Scientist: The target is the bacterial ribosome association toxin RatA: MPFVKETVYINAPPEKVYDVIADVENFWRFSNLIKSITASGAATYHWIVNVYGIELEWEAKVVENIKPTRFAWESISGVENSGAYILESTKDGTNVIFSMEYHLPNLILEKLAQVVTGGFMEKVASEILANVKKELEVS

The starting antibody Fv, numbered sequentially along its heavy (H:) and light (L:) chains, is: VH: EVQLQESGPSLVKPSQTLSLTCSVTGDSITSAVWNWIRKFPGNKLEYMGYIYSKDHTYYNPSLESRISITRDTSKNQYYLQLNSVTTEDTATYFCARVKNRPSLDYWGQGTTLTVSS VL: QAVVTQESALTTSPGETVTLTCRSSTGAIGGDNDANWVQEKPDHLFTGLIGGTSNRIPGVPARFSGSLIGDKAALTITGAQTEDEAIYFCALFSNLDWVFGGGTKLTVL

Here is the predicted structure of the unmutated complex.
């Protein structure tokens, strides 16, 4: 099963970092690939993502919400994925560890291979974390 | 229906602080991203910044430390404060909503503010 | 930072189809970009039309549609009406920032 892991250091307290990450309906701001995120039930969110014309949809349920250290989800329908943010406090800030496992049907993998290159998921995850850092360190 | 309305003074002197209010009806200010945008004479629009859940903010770097966006959830209002204004800050100021997707869907009617001695 | 460029003015007639375009200085506006179209009528009356490049905002007439044409975002008005005479702004969202174009003045004669 494909897997991505990325880290970033943010000069902000873990409580503030956690609040940004756990605000799922507003998380679309951190990647142009995320087209919408809408609450669809208790701790459940509908995601629409578009990768260069290929639309991906899923329902995700928050399965761990342990402020300010751990936020985790699992898909319950659509594109299979699960992941977590782990926040480690430091003297002056927070280390953020993002990890995700995902499974794409072969037809989708073939379409994606025509439009993306190796390391794409790492690049997207790194961009998301960089934008979270940008918001928290500028405000 | 969601409605936004700007209010505040129409005239401010140079070096003073501009303060504007956006009053929101039809939606809670805790449920979306709430924005300030201004339009200069000559049709130039500038994005100023936003506030959302838990009082998190983001400001246009060009406005540096002069800008502050705050809210009062009990009044369902959010506010713009711009310090040390000059005549270059003369504009029409708008509040606008973004919810769930990158879409500026509802706008206020705008309020024109002149900075003049 | 990106510069967003639009036609300064366009003229059409009632019943005609007209297309306004929006270009970014940083490259193609793609399916992963978030273009918005906003209408300004007299007295600063701003109305959101299109978000997410092609998503019509609720309540917006069906004659307004958004798309990509080559490297540009496009707003198409199919069957223009005299009430569509307005200034149309394109806005791009990327990396927490919104960048607006200079607006297109549409005249309907």
């Amino acid at each position: 099963m494909p897997f991505v892991k990325e880290t970033v250091y943010i000069n902000a307290p873990p409580e503030k970092v956690y609040d940004v990450i756990a605000d799922v309906e507003n998380f679309w701001r951190f990647s142009n690939l995320i087209k919408s995120i809408t609450a669809s039930g208790a701790a459940t969110y509908h995601w629409i993502v578009n990768v260069y014309g290929i639309e991906l949809e899923w329902e995700a349920k928050v399965v761990e919400n342990i402020k300010p250290t751990r936020f985790a989800w699992e898909s319950i329908s659509g594109v299979e994925n699960s992941g977590a943010y782990i926040l480690e406090s430091t003297k002056d800030g927070t280390n953020v560890i993002f990890s995700m496992e995902y499974h794409l049907p072969n037809l989708i993998l073939e379409k994606l291979a025509q439009v993306v290159t190796g390391g794409f998921m790492e690049k997207v995850a790194s961009e998301i974390l960089a934008n979270v850092k940008k918001e928290l360190e500028v405000s | 229906e969601v409605q936004l309305q700007e209010s505040g003074p129409s005239l401010v002197k140079p070096s003073q602080t501009l303060s504007l209010t956006c009053s929101v009806t039809g939606d809670s200010i805790t449920s979306a991203v709430w924005n300030w945008i201004r339009k200069f004479p000559g049709n130039k629009l500038e994005y100023m910044g936003y506030i959302y859940s838990k009082d998190h903010t983001y400001y246009n770097p060009s406005l540096e430390s002069r800008i502050s966006i705050t809210r009062d959830t009990s009044k369902n209002q959010y506010y713009l404060q711009l310090n040390s204004v000059t005549t270059e800050d003369t504009a029409t100021y708008f509040c606008a909503r973004v919810k769930n997707r990158p879409s500026l869907d509802y706008w206020g009617q705008g309020t024109t503010l002149t900075v003049s001695s | 930072q990106a510069v967003v460029t639009q036609e300064s003015a366009l003229t059409t007639s009632p019943g005609e189809t007209v297309t306004l375009t929006c270009r970014s200085s940083t490259g193609a506006i793609g399916g992963d970009n978030d273009a918005n179209w906003v209408q300004e009528k007299p007295d600063h009356l701003f109305t959101g039309l299109i978000g997410g490049t092609s998503n019509r905002i609720p309540g917006v007439p069906a004659r307004f549609s958004g798309s990509l044409i080559g490297d540009k975002a496009a707003l198409t008005i199919t069957g223009a009406q005299t009430e569509d005479e307005a200034i149309y702004f394109c806005a791009l969202f990327s990396n927490l920032d919104w960048v607006f174009g200079g607006g297109t003045k549409l005249t309907v004669l």

Colleague: Every structure and binding outcome here comes from prediction, not measurement.

Scientist: In the first trial, is binding gained or reduced with H:Y59L and L:N33H?

Colleague: Neither; predicted binding is about the same, so the starting design remains the reference. H:59 only grazes target Val138 as tyrosine or leucine, and L:33 trades a faint contact with target Lys35 for one with target Asn32. Both positions seem peripheral.

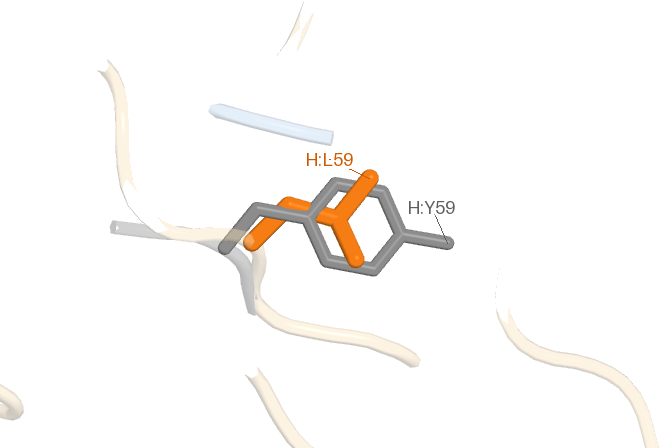
H:Y59L, with the old side chain gray and the new one orange; target residues, blue in these close-ups, are too distant to appear here. Each close-up shows one of several predicted models, with close polar atoms joined by dashes; only those that persist from model to model count as bonds in the text.

Scientist: Would L:S94D be worth keeping?

Colleague: No, predicted binding declines sharply. In CDR-L3, L:Ser94 hydrogen-bonds to target Asn32, which the aspartate hardly reaches. L:Asn95 also loses its hydrogen bond to target Asn131, and L:Asp97 its salt bridge to target Lys134, suggesting that the swap unsettles the loop in this setting.

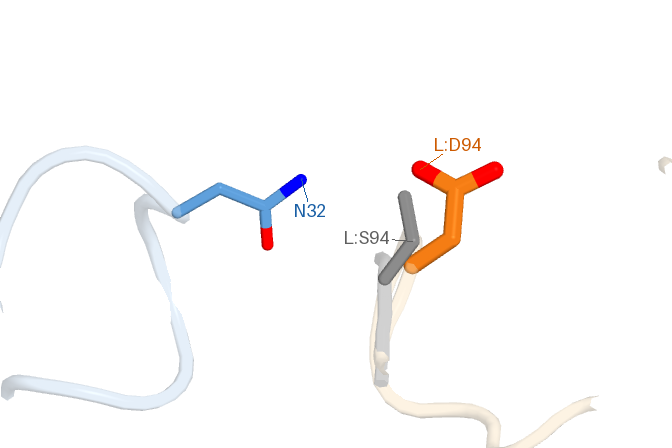
L:S94D beside target Asn32.

Scientist: Describe the change in predicted affinity from H:R101E with L:L96N.

Colleague: Predicted affinity falls steeply. In the reference, H:Arg101 rests against target Ser36, while L:Leu96 nestles among target Arg29, Phe30, Lys134 and Glu135. The variant cannot be placed reliably. Polar asparagine may suit that aromatic ring and those long carbon stems poorly, but the charge reversal at H:101 could also be responsible.

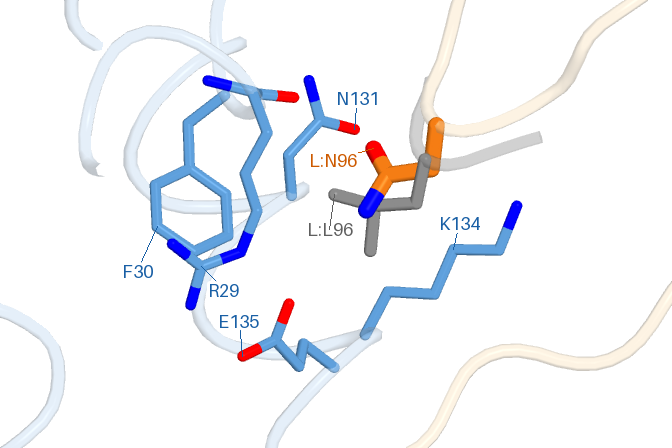
L:L96N with target Arg29, Phe30, Asn131, Lys134 and Glu135.

Scientist: True or false: a variant with H:Y58R, H:Y59T and H:N100T would outperform the reference.

Colleague: False, it is predicted to bind far less well. Arginine only skims target Lys134, Glu135 and Val138, where the H:Tyr58 ring packs, and H:Thr59 makes no lasting contact. In CDR-H3, H:Thr100 keeps a hydrogen bond to the backbone of target Ile37 but loses the backbone-to-backbone pairing there and the bond to target Glu25. The swaps' effects cannot be separated.

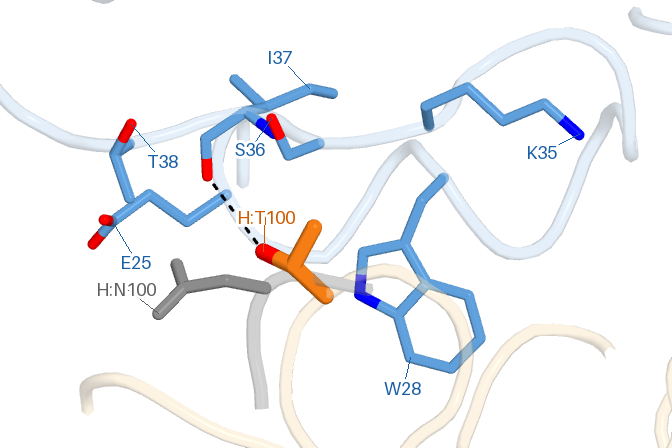
H:N100T with target Glu25, Trp28, Ile37 and their neighbours.

Scientist: Which direction does affinity move with L:G31N?

Colleague: Upward in the prediction, and this becomes the reference. L:Gly31 in CDR-L1 has no stable contact, whereas asparagine lies against target Leu33 and Tyr52 and hydrogen-bonds to the latter's backbone. The gain plausibly comes from an amide side chain reaching surface that glycine leaves unused.

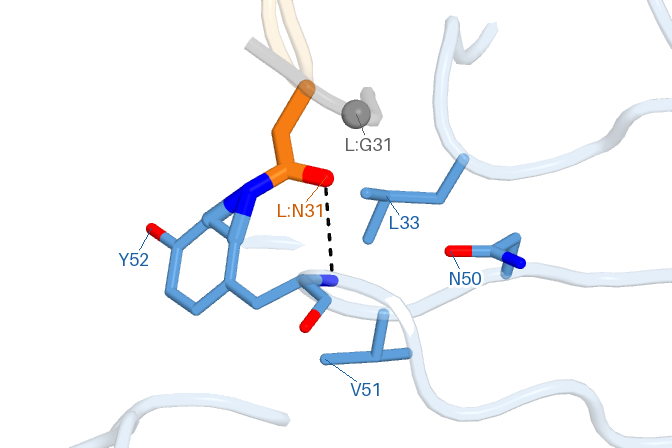
L:G31N near target Leu33, Asn50, Val51 and Tyr52, with the old binder laid onto the new pose.

Scientist: Comment on whether H:T57A with H:R101P favours binding.

Colleague: The pair disfavours predicted binding. Alanine loses the faint touch of H:Thr57 on target Glu135, and proline gives up target Ser36, merely brushing Lys35. Next door, H:Asn100 loses its bond to target Glu25 and its backbone pairing with Ile37, while H:Tyr50 loses its bond to target Arg29. Proline may constrain the loop, though this trial doesn't isolate it.

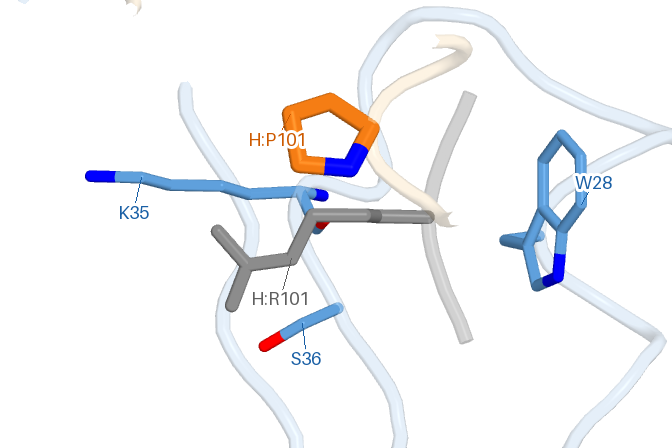
H:R101P with target Trp28, Lys35 and Ser36.

Scientist: Is binding gained or reduced with H:R101I alone?

Colleague: Neither; predicted binding holds, and the reference stays. Isoleucine leaves target Ser36 and grazes Trp28 and Lys35. H:Asn100 loses its hydrogen bonds to target Glu25 and Ile37, while L:Leu96 gains contact with target Asn131. The contacts don't readily explain the tie, but neither the arginine nor those bonds appear indispensable.

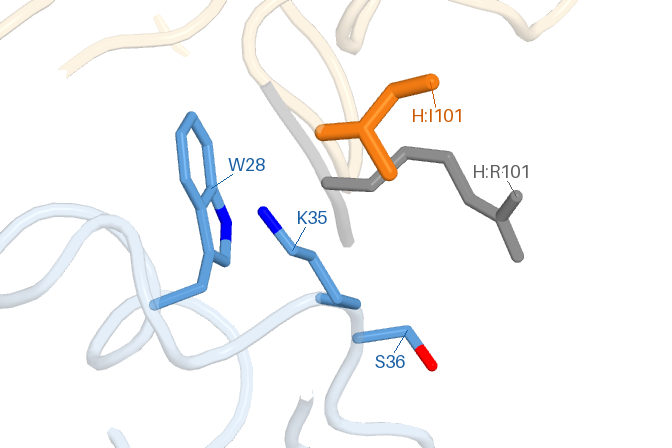
H:R101I with target Trp28, Lys35 and Ser36.

Scientist: Would H:R101G with L:D97Y be worth adopting?

Colleague: No, computed binding drops a long way. Glycine gives up the packing against target Ser36 and may loosen the loop. Tyrosine sacrifices the salt bridge from L:Asp97 to target Lys134 and finds no steady partner. H:Tyr58 also comes off that lysine, and L:Asn31 and L:Asn95 lose hydrogen bonds, so the disturbance looks widespread.

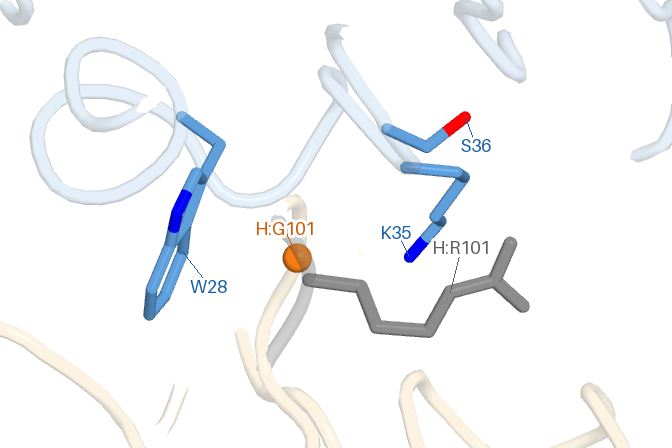
H:R101G with target Trp28, Lys35 and Ser36.

Scientist: How does predicted affinity change with H:S53L, L:S94I and L:N95T?

Colleague: Predicted affinity falls heavily. In the reference, H:Ser53 hydrogen-bonds to target Asp23, L:Ser94 lightly touches target Asn32, and L:Asn95 bonds to target Asn131 and, through its backbone, Lys134. Greasier or branched side chains probably suit these polar partners poorly, but the variant's placement is too uncertain to tell.

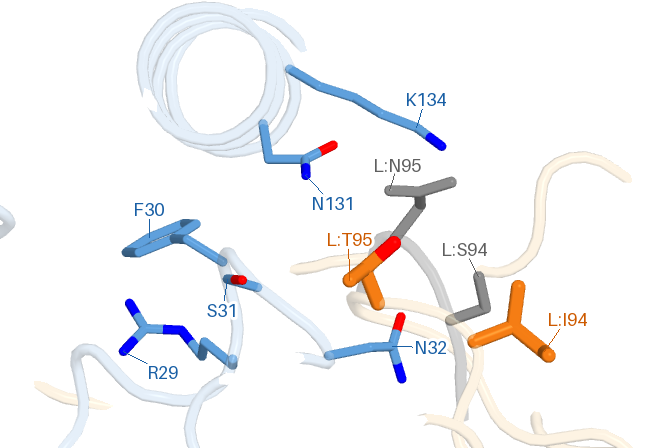
L:N95T and L:S94I with target Asn32, Asn131, Lys134 and their neighbours.

Scientist: True or false: H:N100S with L:N95G would beat the reference.

Colleague: False, it is expected to bind much more weakly, and no dependable arrangement emerges. H:Asn100 bonds to target Glu25 and Ile37, and L:Asn95 to target Asn131. Serine is shorter and glycine has no side chain, so losing the amides may loosen separate parts of the interface at once.

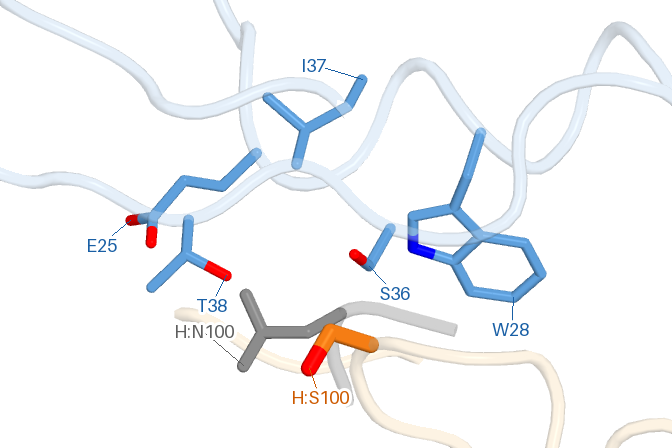
H:N100S with target Glu25, Trp28, Ser36, Ile37 and Thr38.

Scientist: Which way does affinity go with L:D34K?

Colleague: Sharply downward, as modelled. L:Asp34 hydrogen-bonds to target Asn32 and forms a salt bridge with target Lys35. The variant has no trustworthy pose, but repulsion between the new lysine and the target's is a likely cause.

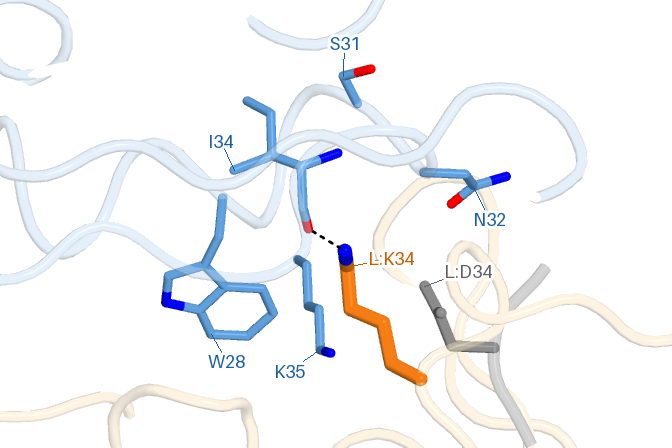
L:D34K with target Asn32, Lys35 and their neighbours.

Scientist: Does H:N100Y favour or disfavour binding?

Colleague: It strongly disfavours predicted binding. Tyrosine leans on target Thr38 instead of bonding to Glu25 and Ile37. Over in CDR-H2, H:Tyr52 loses its bond to target Glu135, and H:Lys54 its salt bridge to target Asp19. Since H:R101I sheds the same H:Asn100 bonds harmlessly, the ring's bulk may be the problem, shifting the wider interface.

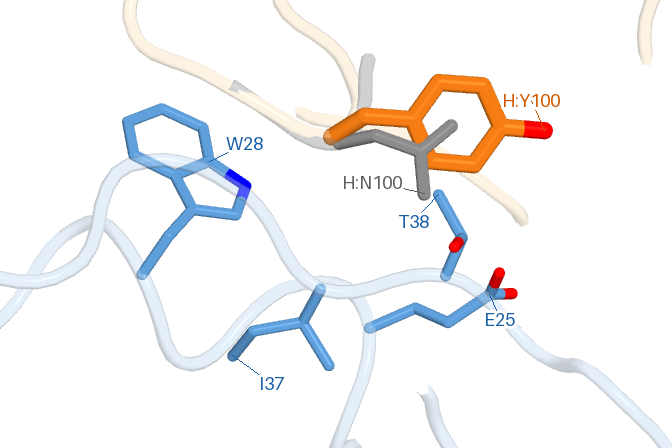
H:N100Y with target Glu25, Trp28, Ile37 and Thr38.

Scientist: Is binding gained or reduced with H:Y52L, H:P102Q and L:L96Y?

Colleague: Greatly reduced, by prediction. H:Leu52 keeps contact with target Asn26 but lacks tyrosine's hydrogen bonds to Arg29 and Glu135. H:Gln102 loses proline's packing against target Trp28. L:Tyr96 keeps most of leucine's partners, exchanging target Lys134 for a bond to the backbone of Asn131. No single swap can take the blame.

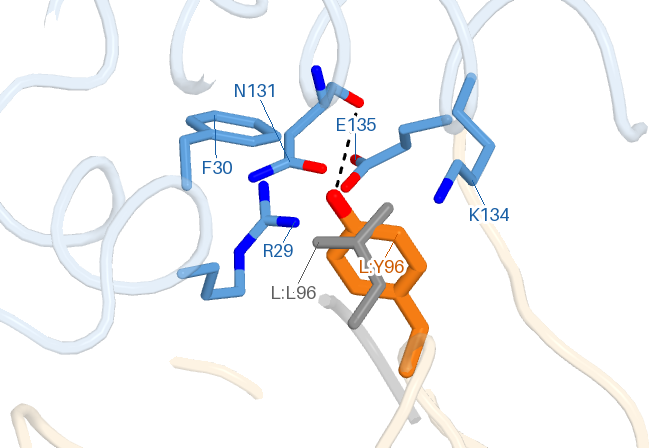
L:L96Y with target Arg29, Phe30, Asn131, Lys134 and Glu135.

Scientist: Would H:Y52S, L:N31D and L:S94D together be worth keeping?

Colleague: Yes, predicted binding improves, and all three enter the reference. H:Ser52 only skims target Arg29 and Glu135, but its loop appears to resettle: H:Ser53 gains a bond to target Asn26, and H:Lys54 moves from target Asp19 to Asp23. L:Asp31 leaves target Leu33 and Tyr52 to pack against Asn50, and its backbone bonds to target Lys35. L:Asp94 hydrogen-bonds to target Asn32, which serine by now only grazes. L:S94D alone does badly in the starting design, so either its effect depends on its surroundings or the other swaps outweigh it.

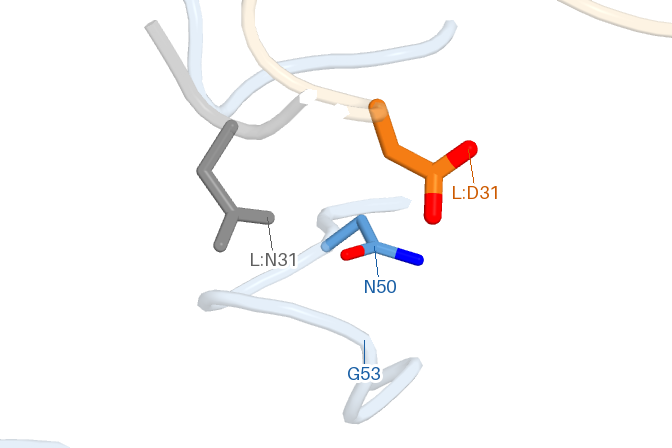
L:N31D near target Asn50 and Gly53, with the old binder laid onto the new pose.

Scientist: Describe what H:H56Y with L:D34N does to predicted affinity.

Colleague: Predicted affinity rises, and both swaps are carried forward. H:Tyr56 keeps histidine's packing against target Lys16, Val20, Glu135 and Leu136, and adds packing and a hydrogen bond with Asp19. L:Asn34 replaces the salt bridge to target Lys35 with a hydrogen bond and also bonds to the backbone of target Asn32. L:Asp31 takes over the salt bridge, which may make a neutral amide affordable at L:34. Either swap could drive the gain.

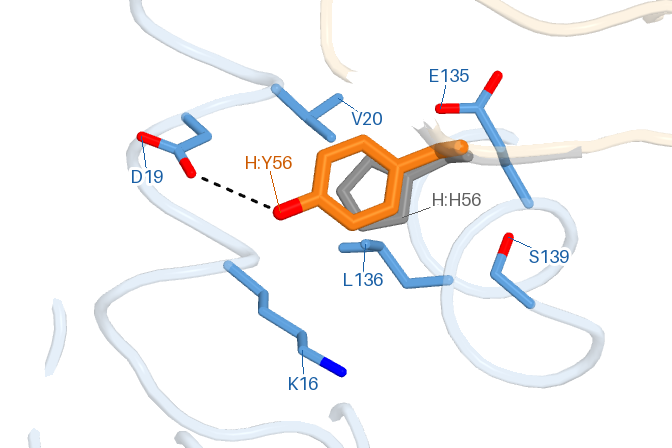
H:H56Y with target Lys16, Asp19, Val20, Glu135, Leu136 and Ser139.

Scientist: Which design is best overall?

Colleague: The one carrying H:Y52S, H:H56Y, L:G31D, L:D34N and L:S94D. It has a confidently modelled interface and is predicted to bind far better than the start: VH: EVQLQESGPSLVKPSQTLSLTCSVTGDSITSAVWNWIRKFPGNKLEYMGYISSKDYTYYNPSLESRISITRDTSKNQYYLQLNSVTTEDTATYFCARVKNRPSLDYWGQGTTLTVSS VL: QAVVTQESALTTSPGETVTLTCRSSTGAIGDDNNANWVQEKPDHLFTGLIGGTSNRIPGVPARFSGSLIGDKAALTITGAQTEDEAIYFCALFDNLDWVFGGGTKLTVL

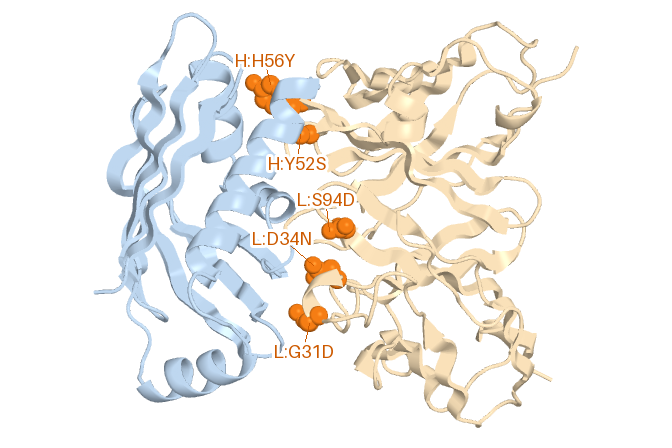
The final complex, with the target pale blue, the binder pale orange and side chains that differ from the start as orange spheres.

Scientist: So what does this target want from a binder?

Colleague: The predictions favour aromatic and nonpolar packing on its helices: H:Tyr56 over target Val20 and Leu136, H:Tyr50 and L:Leu96 at target Arg29 and Glu135, and H:Val98, H:Pro102 and L:Phe93 around target Trp28. That rests largely on contacts, since none is varied alone.

Around that packing they favour compact polar side chains: H:Ser53 for target Asp23 and Asn26, H:Asn100 for target Glu25 and Ile37, and L:Asn95 for target Asn131. Target Asn32 and Lys35 suit acids or amides, supplied by L:31, L:34 and L:94. H:59, L:33 and H:101 tolerate some change.

They argue against positive charge at L:34, a bulky ring at H:100 and, less certainly, replacing L:Asn95 or L:Leu96. Aspartate at L:94 is favoured only in combination with other swaps.